Antibody Fv variants against a polyketide cyclase

The target is a polyketide cyclase: MSQFSVFESTVLIHLPVHRVWELLTDWAAAPLWIHGIGSMHSDDPQLKVGTNLVYRVAGHERVYRVHELIENRLLILHTSENPDGLSYRYDLKDDAGYTEVVLQVAIINPDLSVEQCEELAANIRESEGDKLDQLRLYAEQAP

The starting antibody Fv is: VH: QVQLVQSGAEVKKPGASVKVSCKAFGYAFTHYDIHWVRQAPGQGLEWVGWIDPEDGDTNYAQKFQGRVTMTRDTSISTAYMELSRLRSDDTAVYYCARELNLTAALEIWGQGTMVTVSS VL: DIQMTQSPSSVSASVGDRVTIACRASESVSNFLNWYQQRPGKAPQLLIYAAKSLKSGVPSRFSGSGSGTDFTLTINSLQPEDFATYYCQQYYDLPLTFGGGTKLEIK

Predicted starting complex, target first:
Amino acid sequence: MSQFSVFESTVLIHLPVHRVWELLTDWAAAPLWIHGIGSMHSDDPQLKVGTNLVYRVAGHERVYRVHELIENRLLILHTSENPDGLSYRYDLKDDAGYTEVVLQVAIINPDLSVEQCEELAANIRESEGDKLDQLRLYAEQAP
Amino acid sequence: QVQLVQSGAEVKKPGASVKVSCKAFGYAFTHYDIHWVRQAPGQGLEWVGWIDPEDGDTNYAQKFQGRVTMTRDTSISTAYMELSRLRSDDTAVYYCARELNLTAALEIWGQGTMVTVSS
Amino acid sequence: DIQMTQSPSSVSASVGDRVTIACRASESVSNFLNWYQQRPGKAPQLLIYAAKSLKSGVPSRFSGSGSGTDFTLTINSLQPEDFATYYCQQYYDLPLTFGGGTKLEIK
């Protein structure tokens, strides 16, 4: 295990899986449900493993890299150009016509001590711990 | 315990330079931008710039461009701000601050360093 | 640069009152707006980020609202420890800019 678990959350979204997938992967709309980012766009018009998602915070461009992708089922993003080295794993599952989404966030940077990981994790829980609930609220208000 | 501890007060003459230090404790120093904000006596807050401690990249407010230099030493988890060609209206408390989770919400603040510029 | 205008510049209120402080941006900053409290002689403290998100440990009597150009900080049921100056700050674009501050005096 080369990962330090930060948090896991689960929500049920009252939409079919393909619709939740469309919302989750609509990068231009990410600022509407992800707090603290100004923009997000893909460096490739086709979403695939290795695609970079570029986002902007306070004039600083940062990158999520698509590590793994299975349409309507799995999205794993890594912060590949960021020293904090985070993994965001979204699992989507059909639940009686609705969608169960599980988000797992972990620190994958091997150079951090346990104490540094604990501090970083506390900060991430503060700023991103409600991330899936924000996605659910956004999704259930969208047409 | 996460904190930022700044160097002590400075008194300078016009035309001199000042270098303020900001030592970080209790977190992964290179993972968060350090911002510098100043406050003249009885006045509001003014952003000076930021430094990314990972690679040393900086961004300065235009007002300070050419007079300010921000650096860091990752081996001792310390950021620095140097302001040159000082004027009396540079008299202010200078704060360093760390952002919240790679956002520009300034969560952790140093205690401030008073810089007084007088003839 | 994005100019941030706060109003009022000062306000006096009694313990238990509801106080609102306005912050206007010269152009849209979406929801990239923070609120800080600064007590005399102290560094500022973050209260609210992303316009509406309450920082952990901040009392629930504080709330933020707004988006775009018009933002409001509300303090419900004012307490004596709320005596301070309040600043808004945008982080949509550089340079980061602060409002001029609102000094809150408790009677």
């Amino acid at each position: 295990m080369s990962q330090f678990s930060v948090f896991e959350s689960t929500v049920l979204i009252h939409l079919p899986v393909h619709r939740v997938w469309e919302l989750l992967t609509d990068w231009a709309a990410a600022p509407l449900w992800i707090h603290g980012i100004g923009s997000m766009h893909s460096d490739d018009p086709q979403l695939k493993v290795g695609t970079n998602l570029v986002y902007r915070v306070a004039g600083h461009e940062r990158v999520y890299r698509v590590h793994e992708l299975i349409e309507n089922r799995l999205l794993i993003l890594h912060t590949s150009e960021n020293p904090d080295g985070l993994s965001y794993r979204y699992d989507l599952k059909d639940d009686a016509g609705y969608t169960e989404v599980v988000l797992q966030v972990a620190i994958i940077n091997p150079d951090l001590s346990v104490e540094q990981c604990e501090e970083l994790a506390a900060n991430i829980r503060e700023s991103e711990g409600d991330k899936l609930d924000q996605l659910r609220l956004y999704a259930e208000q969208a047409p | 315990q996460v904190q930022l501890v700044q160097s002590g007060a400075e008194v300078k003459k016009p035309g001199a330079s000042v270098k303020v230090s900001c030592k970080a404790f209790g977190y992964a120093f290179t993972h968060y931008d350090i911002h510098w904000v100043r406050q003249a006596p009885g006045q509001g807050l003014e952003w000076v710039g930021w430094i990314d401690p990972e690679d040393g990249d900086t961004n300065y407010a235009q007002k300070f461009q050419g007079r300010v230099t921000m650096t860091r030493d990752t081996s001792i988890s310390t950021a620095y701000m140097e302001l040159s060609r000082l004027r009396s209206d540079d008299t202010a408390v200078y704060y360093c601050a760390r952002e919240l989770n790679l956002t520009a919400a300034l969560e952790i603040w140093g205690q401030g360093t008073m810089v007084t510029v007088s003839s | 640069d994005i100019q941030m205008t706060q109003s009022p510049s000062s306000v006096s209120a009694s313990v238990g009152d509801r106080v609102t402080i306005a912050c206007r941006a010269s152009e849209s900053v979406s929801n990239f707006l923070n609120w800080y409290q600064q007590r005399p002689g102290k560094a500022p403290q973050l209260l609210i980020y992303a316009a509406k998100s309450l920082k952990s440990g901040v009392p629930s009597r504080f709330s933020g609202s707004g988006s775009g150009t018009d933002f409001t900080l509300t303090i419900n049921s004012l307490q004596p420890e709320d005596f301070a100056t309040y600043y808004c700050q945008q982080y949509y674009d550089l340079p980061l800019t602060f409002g001029g501050g609102t000094k809150l005096e408790i009677k």

Residues are numbered sequentially along each chain, not by an antibody scheme. One side of the site is a target helix bearing Glu119, Asn123, Glu126 and Ser127, faced by CDR-H1, CDR-H3 and CDR-L2. The Fv also covers the target's loop around Pro83, its strand residues His60 and Arg62, and the stretch around Ile37.

All structures and changes in binding described here are predicted, not measured. Each mutant is made from and compared with the baseline, the best design so far.

Heavy-chain Arg98His makes the modelled interaction much weaker. In the baseline, this CDR-H3 arginine forms a salt bridge with target Glu119. Histidine is shorter and mostly neutral, so it probably cannot do the same, although the mutant's pose is too uncertain to tell. Arginine stays.

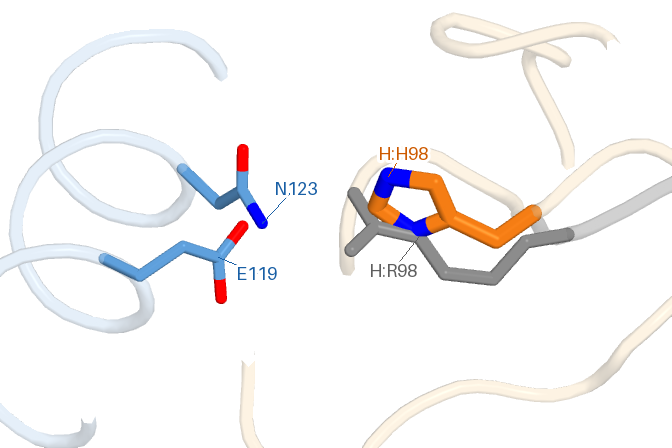
Heavy-chain Arg98His near target Glu119 and Asn123, with the old side chain gray, the new one orange and target residues blue. Here and below, any dashes link polar atoms that lie close in one sampled model; the discussion ignores those that don't recur across predictions.

With heavy-chain Glu107His, also in CDR-H3, the modelled interaction gets weaker. The glutamate hydrogen-bonds to target Asn123, and a ring may be unable to match that geometry. The mutant cannot be placed reliably, and the baseline stands.

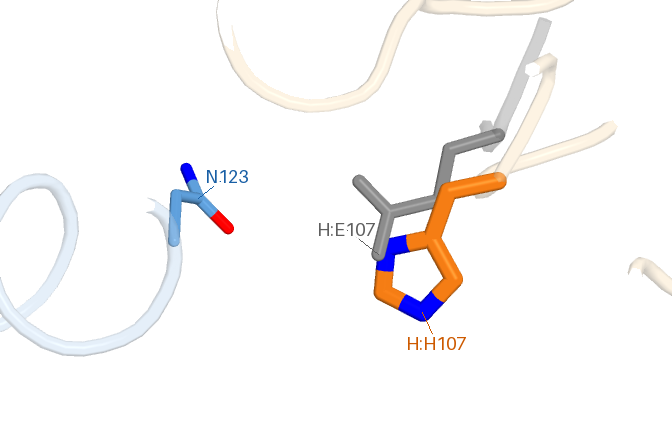
Heavy-chain Glu107His beside target Asn123.

Pairing heavy-chain Glu107Gln with light-chain Ser56Asn weakens the modelled interaction, and neither is kept. The CDR-L2 serine bonds to target Glu126 through its backbone, which asparagine could in principle retain. Both replacements at heavy-chain 107 remove a negative charge, suggesting that it matters, but the paired change and an uncertain pose leave the cause open.

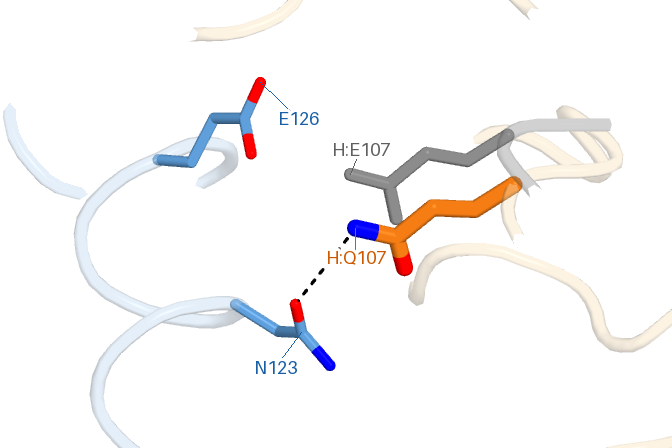
Heavy-chain Glu107Gln with target Asn123 and Glu126.

Heavy-chain Asn101His strengthens the modelled interaction. The CDR-H3 asparagine hydrogen-bonds to target Ser127 and Glu128. Histidine gives up those side-chain bonds but keeps a backbone bond to target Asn123, adds one to Ser127 and lies against Ile124. Its broader ring plausibly covers this nonpolar part of the helix better. Light-chain Ser56 also gains a hydrogen bond to target Glu126. This mutant becomes the baseline.

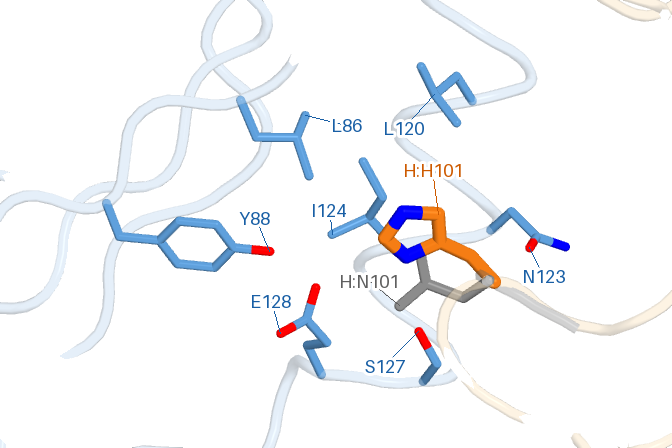
Heavy-chain Asn101His among target Asn123, Ile124, Ser127 and Glu128.

Heavy-chain Ala28Val and Leu100Asn together leave the modelled interaction far weaker, and both are dropped. In the baseline, the alanine rests on target Gln116 and the leucine on Glu126 and Ser127. Crowding by valine or loss of leucine's nonpolar surface could be responsible, but there is no dependable pose to inspect.

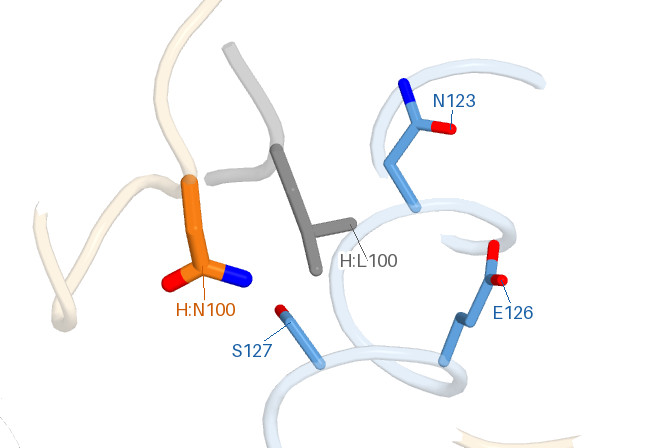
Heavy-chain Leu100Asn with target Asn123, Glu126 and Ser127.

Heavy-chain Glu54Tyr, in CDR-H2, gives a stronger modelled interaction. Glutamate touches and hydrogen-bonds to target Asn82, whereas tyrosine loses the bond and spreads across both Asn82 and Pro83. Aromatic rings sit well against proline, which may explain the gain. Heavy-chain Ala28 also reaches target Leu112. The tyrosine is carried forward.

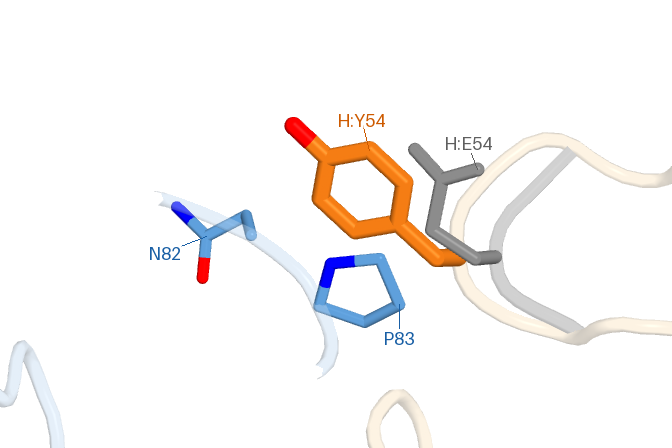
Heavy-chain Glu54Tyr beside target Asn82 and Pro83.

Combining heavy-chain Trp50Tyr with light-chain Asp93Gln leaves the modelled interaction about the same. The smaller CDR-H2 ring still meets target His60. The CDR-L3 glutamine loses aspartate's salt bridge to target Arg56, and heavy-chain Tyr54 leaves target Asn82. Those contacts may be worth little, or the replacements may offset each other. The baseline is unchanged.

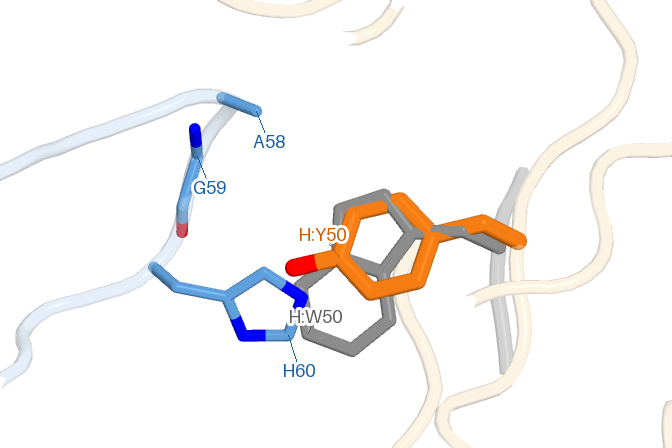
Heavy-chain Trp50Tyr with target Ala58, Gly59 and His60.

With heavy-chain Thr103His and light-chain Phe32Asn, the modelled interaction gets stronger. The CDR-H3 threonine only grazes target Ser127, while histidine spans Ser127 and Gly36. In CDR-L1, asparagine merely brushes target Gly36, Ile37 and Gly38, where phenylalanine lies snugly. Heavy-chain His101 also gains contact with target Asn123 and Glu128, hydrogen-bonding to the latter. A smaller light-chain residue may let CDR-H3 settle closer, but neither replacement can be credited alone. Both enter the baseline.

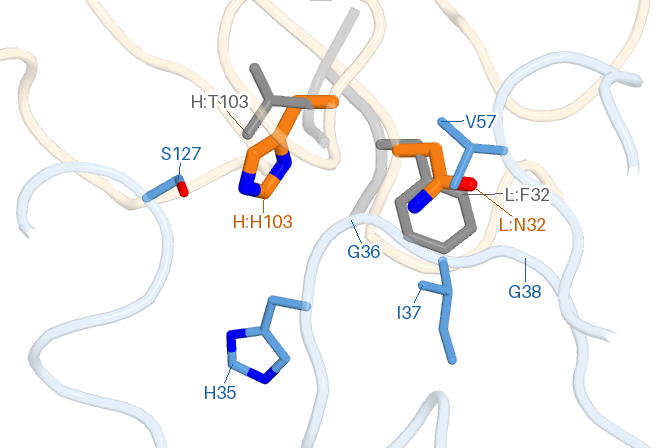
Light-chain Phe32Asn and heavy-chain Thr103His near target Gly36, Ile37, Gly38 and Ser127.

In CDR-H1, heavy-chain Tyr27Val plus Thr30Ala weakens the modelled interaction. Tyrosine leans on target Glu119; valine touches Glu115, Gln116 and Glu119, with backbone bonds to the latter two. Alanine loses threonine's faint contact with target Pro83. Heavy-chain Ala28 changes partners, and the hydrogen bond from heavy-chain Tyr32 moves from the side chain of target Glu119 to its backbone. The loop seems to shift unfavorably despite its new contacts, and neither replacement is kept.

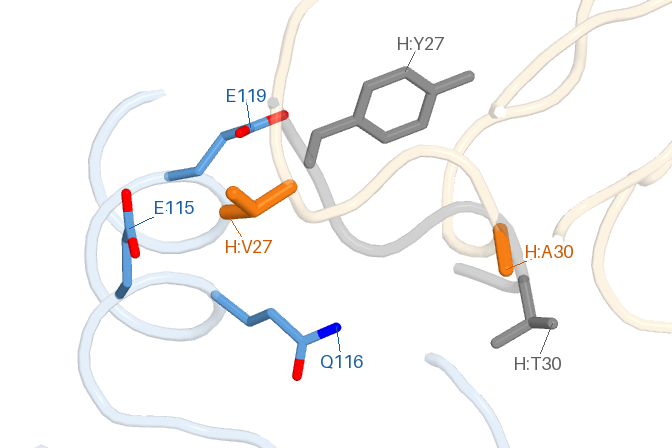
Heavy-chain Tyr27Val and Thr30Ala with target Glu115, Gln116 and Glu119.

Heavy-chain His101Gly makes the modelled interaction much weaker. Of histidine's contacts with target Asn123, Ile124, Ser127 and Glu128, only the backbone bond to Asn123 survives. Heavy-chain Leu102 also loses target Ile37, and a new bond from heavy-chain His103 to the backbone of target Ser127 does not compensate. Glycine probably leaves a gap and loosens the loop. Histidine stays.

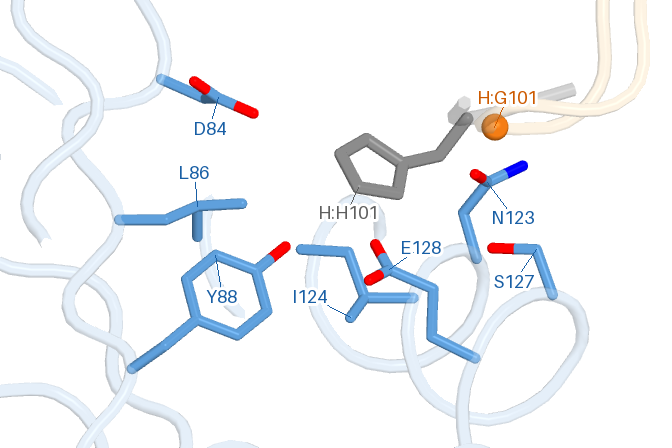
Heavy-chain His101Gly among target Asn123, Ile124, Ser127 and Glu128.

Heavy-chain Tyr27Ala yields a weaker modelled interaction. Like valine, alanine touches target Glu115 and Gln116 and makes backbone bonds to Gln116 and Glu119. Heavy-chain Tyr32 again loses its bond to the target Glu119 side chain, and heavy-chain Asp33 loses its salt bridge to target Arg62. Both mutants suggest that the large ring holds CDR-H1 in position for its neighbors. The baseline keeps tyrosine.

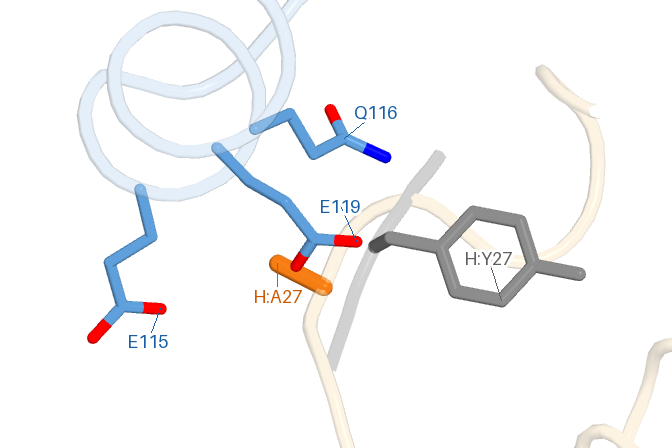
Heavy-chain Tyr27Ala beside target Glu115, Gln116 and Glu119.

With heavy-chain His31Ile, the modelled interaction grows stronger. This CDR-H1 histidine hydrogen-bonds to target Asn109 and the Pro83 backbone while touching Pro83, Leu112 and Leu120. Isoleucine gives up the bonds, keeps the packing and adds target Asp84. A hydrocarbon side chain probably suits this largely nonpolar patch better. Hydrogen bonds also appear from heavy-chain Trp50, Asp52 and His101 to the target's Ala58 backbone, His60 and Asp84, respectively. Isoleucine joins the baseline.

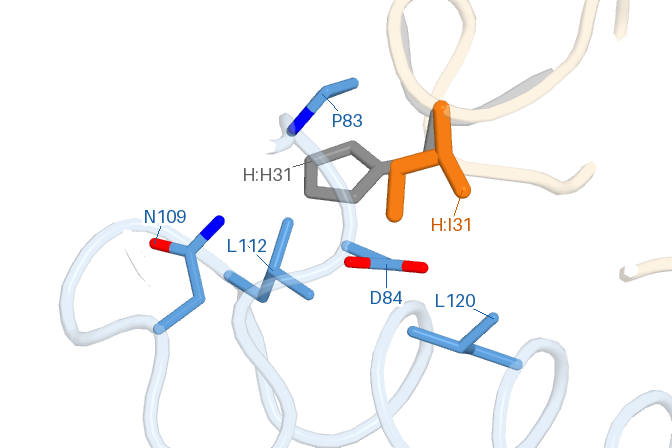
Heavy-chain His31Ile with target Pro83, Asp84, Asn109, Leu112 and Leu120.

Heavy-chain Tyr32Phe leaves the modelled interaction essentially unchanged. Without its hydroxyl, this CDR-H1 ring loses its bond and contact with target Glu119, but stays against Asn123 and meets Leu120. The new packing may balance the loss. Tyrosine remains in the baseline.

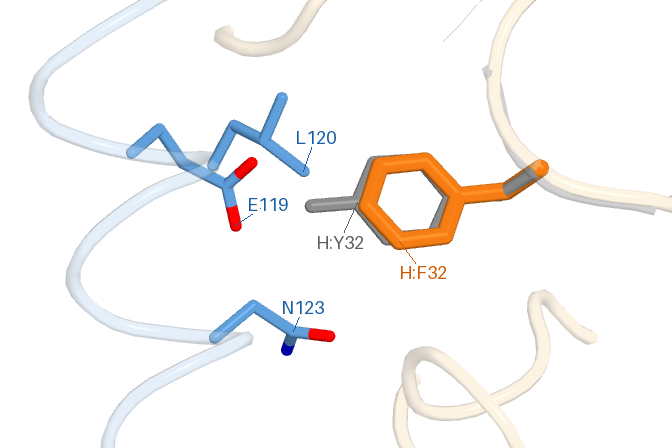
Heavy-chain Tyr32Phe near target Glu119, Leu120 and Asn123.

After heavy-chain Ala28His, the modelled interaction holds about steady. Histidine keeps alanine's contact with target Gln116 and extends to Leu112. There appears to be room for a larger residue here but little reward, and alanine is retained.

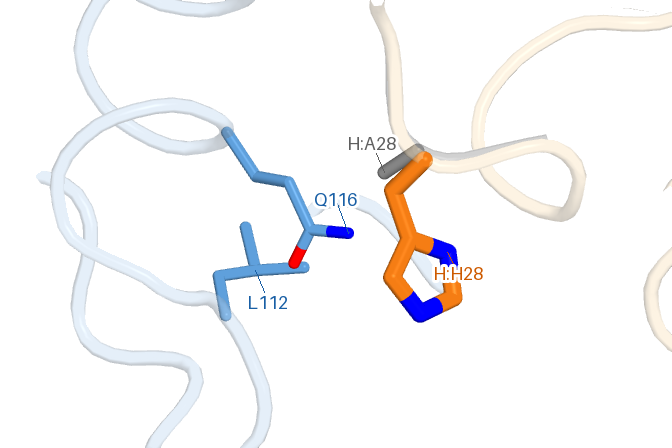
Heavy-chain Ala28His beside target Leu112 and Gln116.

Heavy-chain Leu100Thr weakens the modelled interaction. Leucine lies across target Glu126 and Ser127, whereas the shorter threonine makes no lasting contact. Nearby, heavy-chain His101 trades its backbone bond to target Asn123 for packing, heavy-chain Tyr32 trades packing on the helix for a bond to that asparagine, and light-chain Lys55 gains a salt bridge to target Glu126. Leucine's nonpolar reach seems to matter, which also fits the mutant carrying asparagine here. Leucine stays.

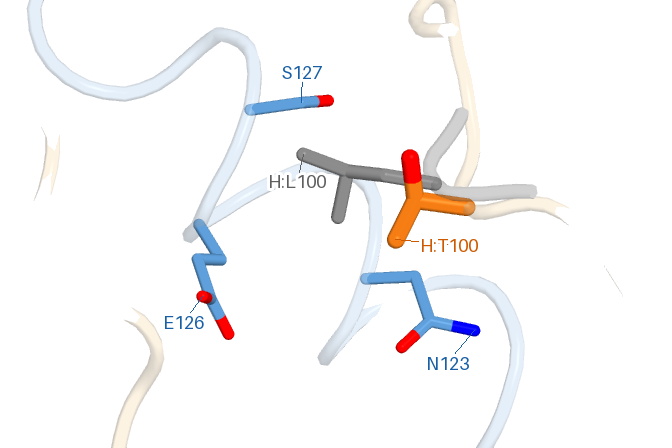
Heavy-chain Leu100Thr with target Asn123, Glu126 and Ser127.

The best design overall carries heavy-chain His31Ile, Glu54Tyr, Asn101His and Thr103His with light-chain Phe32Asn. Its modelled interaction is much stronger than that of the starting Fv, and its interface is predicted with confidence.

Its sequence is: VH: QVQLVQSGAEVKKPGASVKVSCKAFGYAFTIYDIHWVRQAPGQGLEWVGWIDPYDGDTNYAQKFQGRVTMTRDTSISTAYMELSRLRSDDTAVYYCARELHLHAALEIWGQGTMVTVSS VL: DIQMTQSPSSVSASVGDRVTIACRASESVSNNLNWYQQRPGKAPQLLIYAAKSLKSGVPSRFSGSGSGTDFTLTINSLQPEDFATYYCQQYYDLPLTFGGGTKLEIK

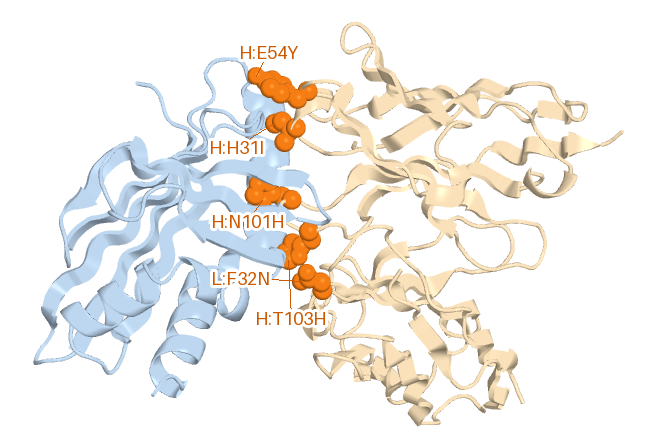
The whole final complex, with the target pale blue, the binder pale orange and side chains that differ from the start as orange spheres.

The predictions favor a binder whose CDR-H3 fits closely along the target helix. On the heavy chain, that means Arg98 pairing with target Glu119, Glu107 accepting a hydrogen bond from target Asn123, Leu100 covering target Glu126 and Ser127, and His101 combining ring packing on target Ile124 with hydrogen bonds around it. Heavy-chain His103 and light-chain Asn32 are supported only as a pair.

Around target Pro83, the predictions prefer packing to the original hydrogen bonds, with aliphatic isoleucine at heavy-chain 31 and aromatic tyrosine at 54. They also favor keeping heavy-chain Tyr27, while tolerating phenylalanine at heavy-chain 32 and histidine at 28. The changes to avoid, all on the heavy chain, are removing the charge at 98 or 107, shrinking 27, putting a shorter polar residue at 100 and stripping the side chain from 101.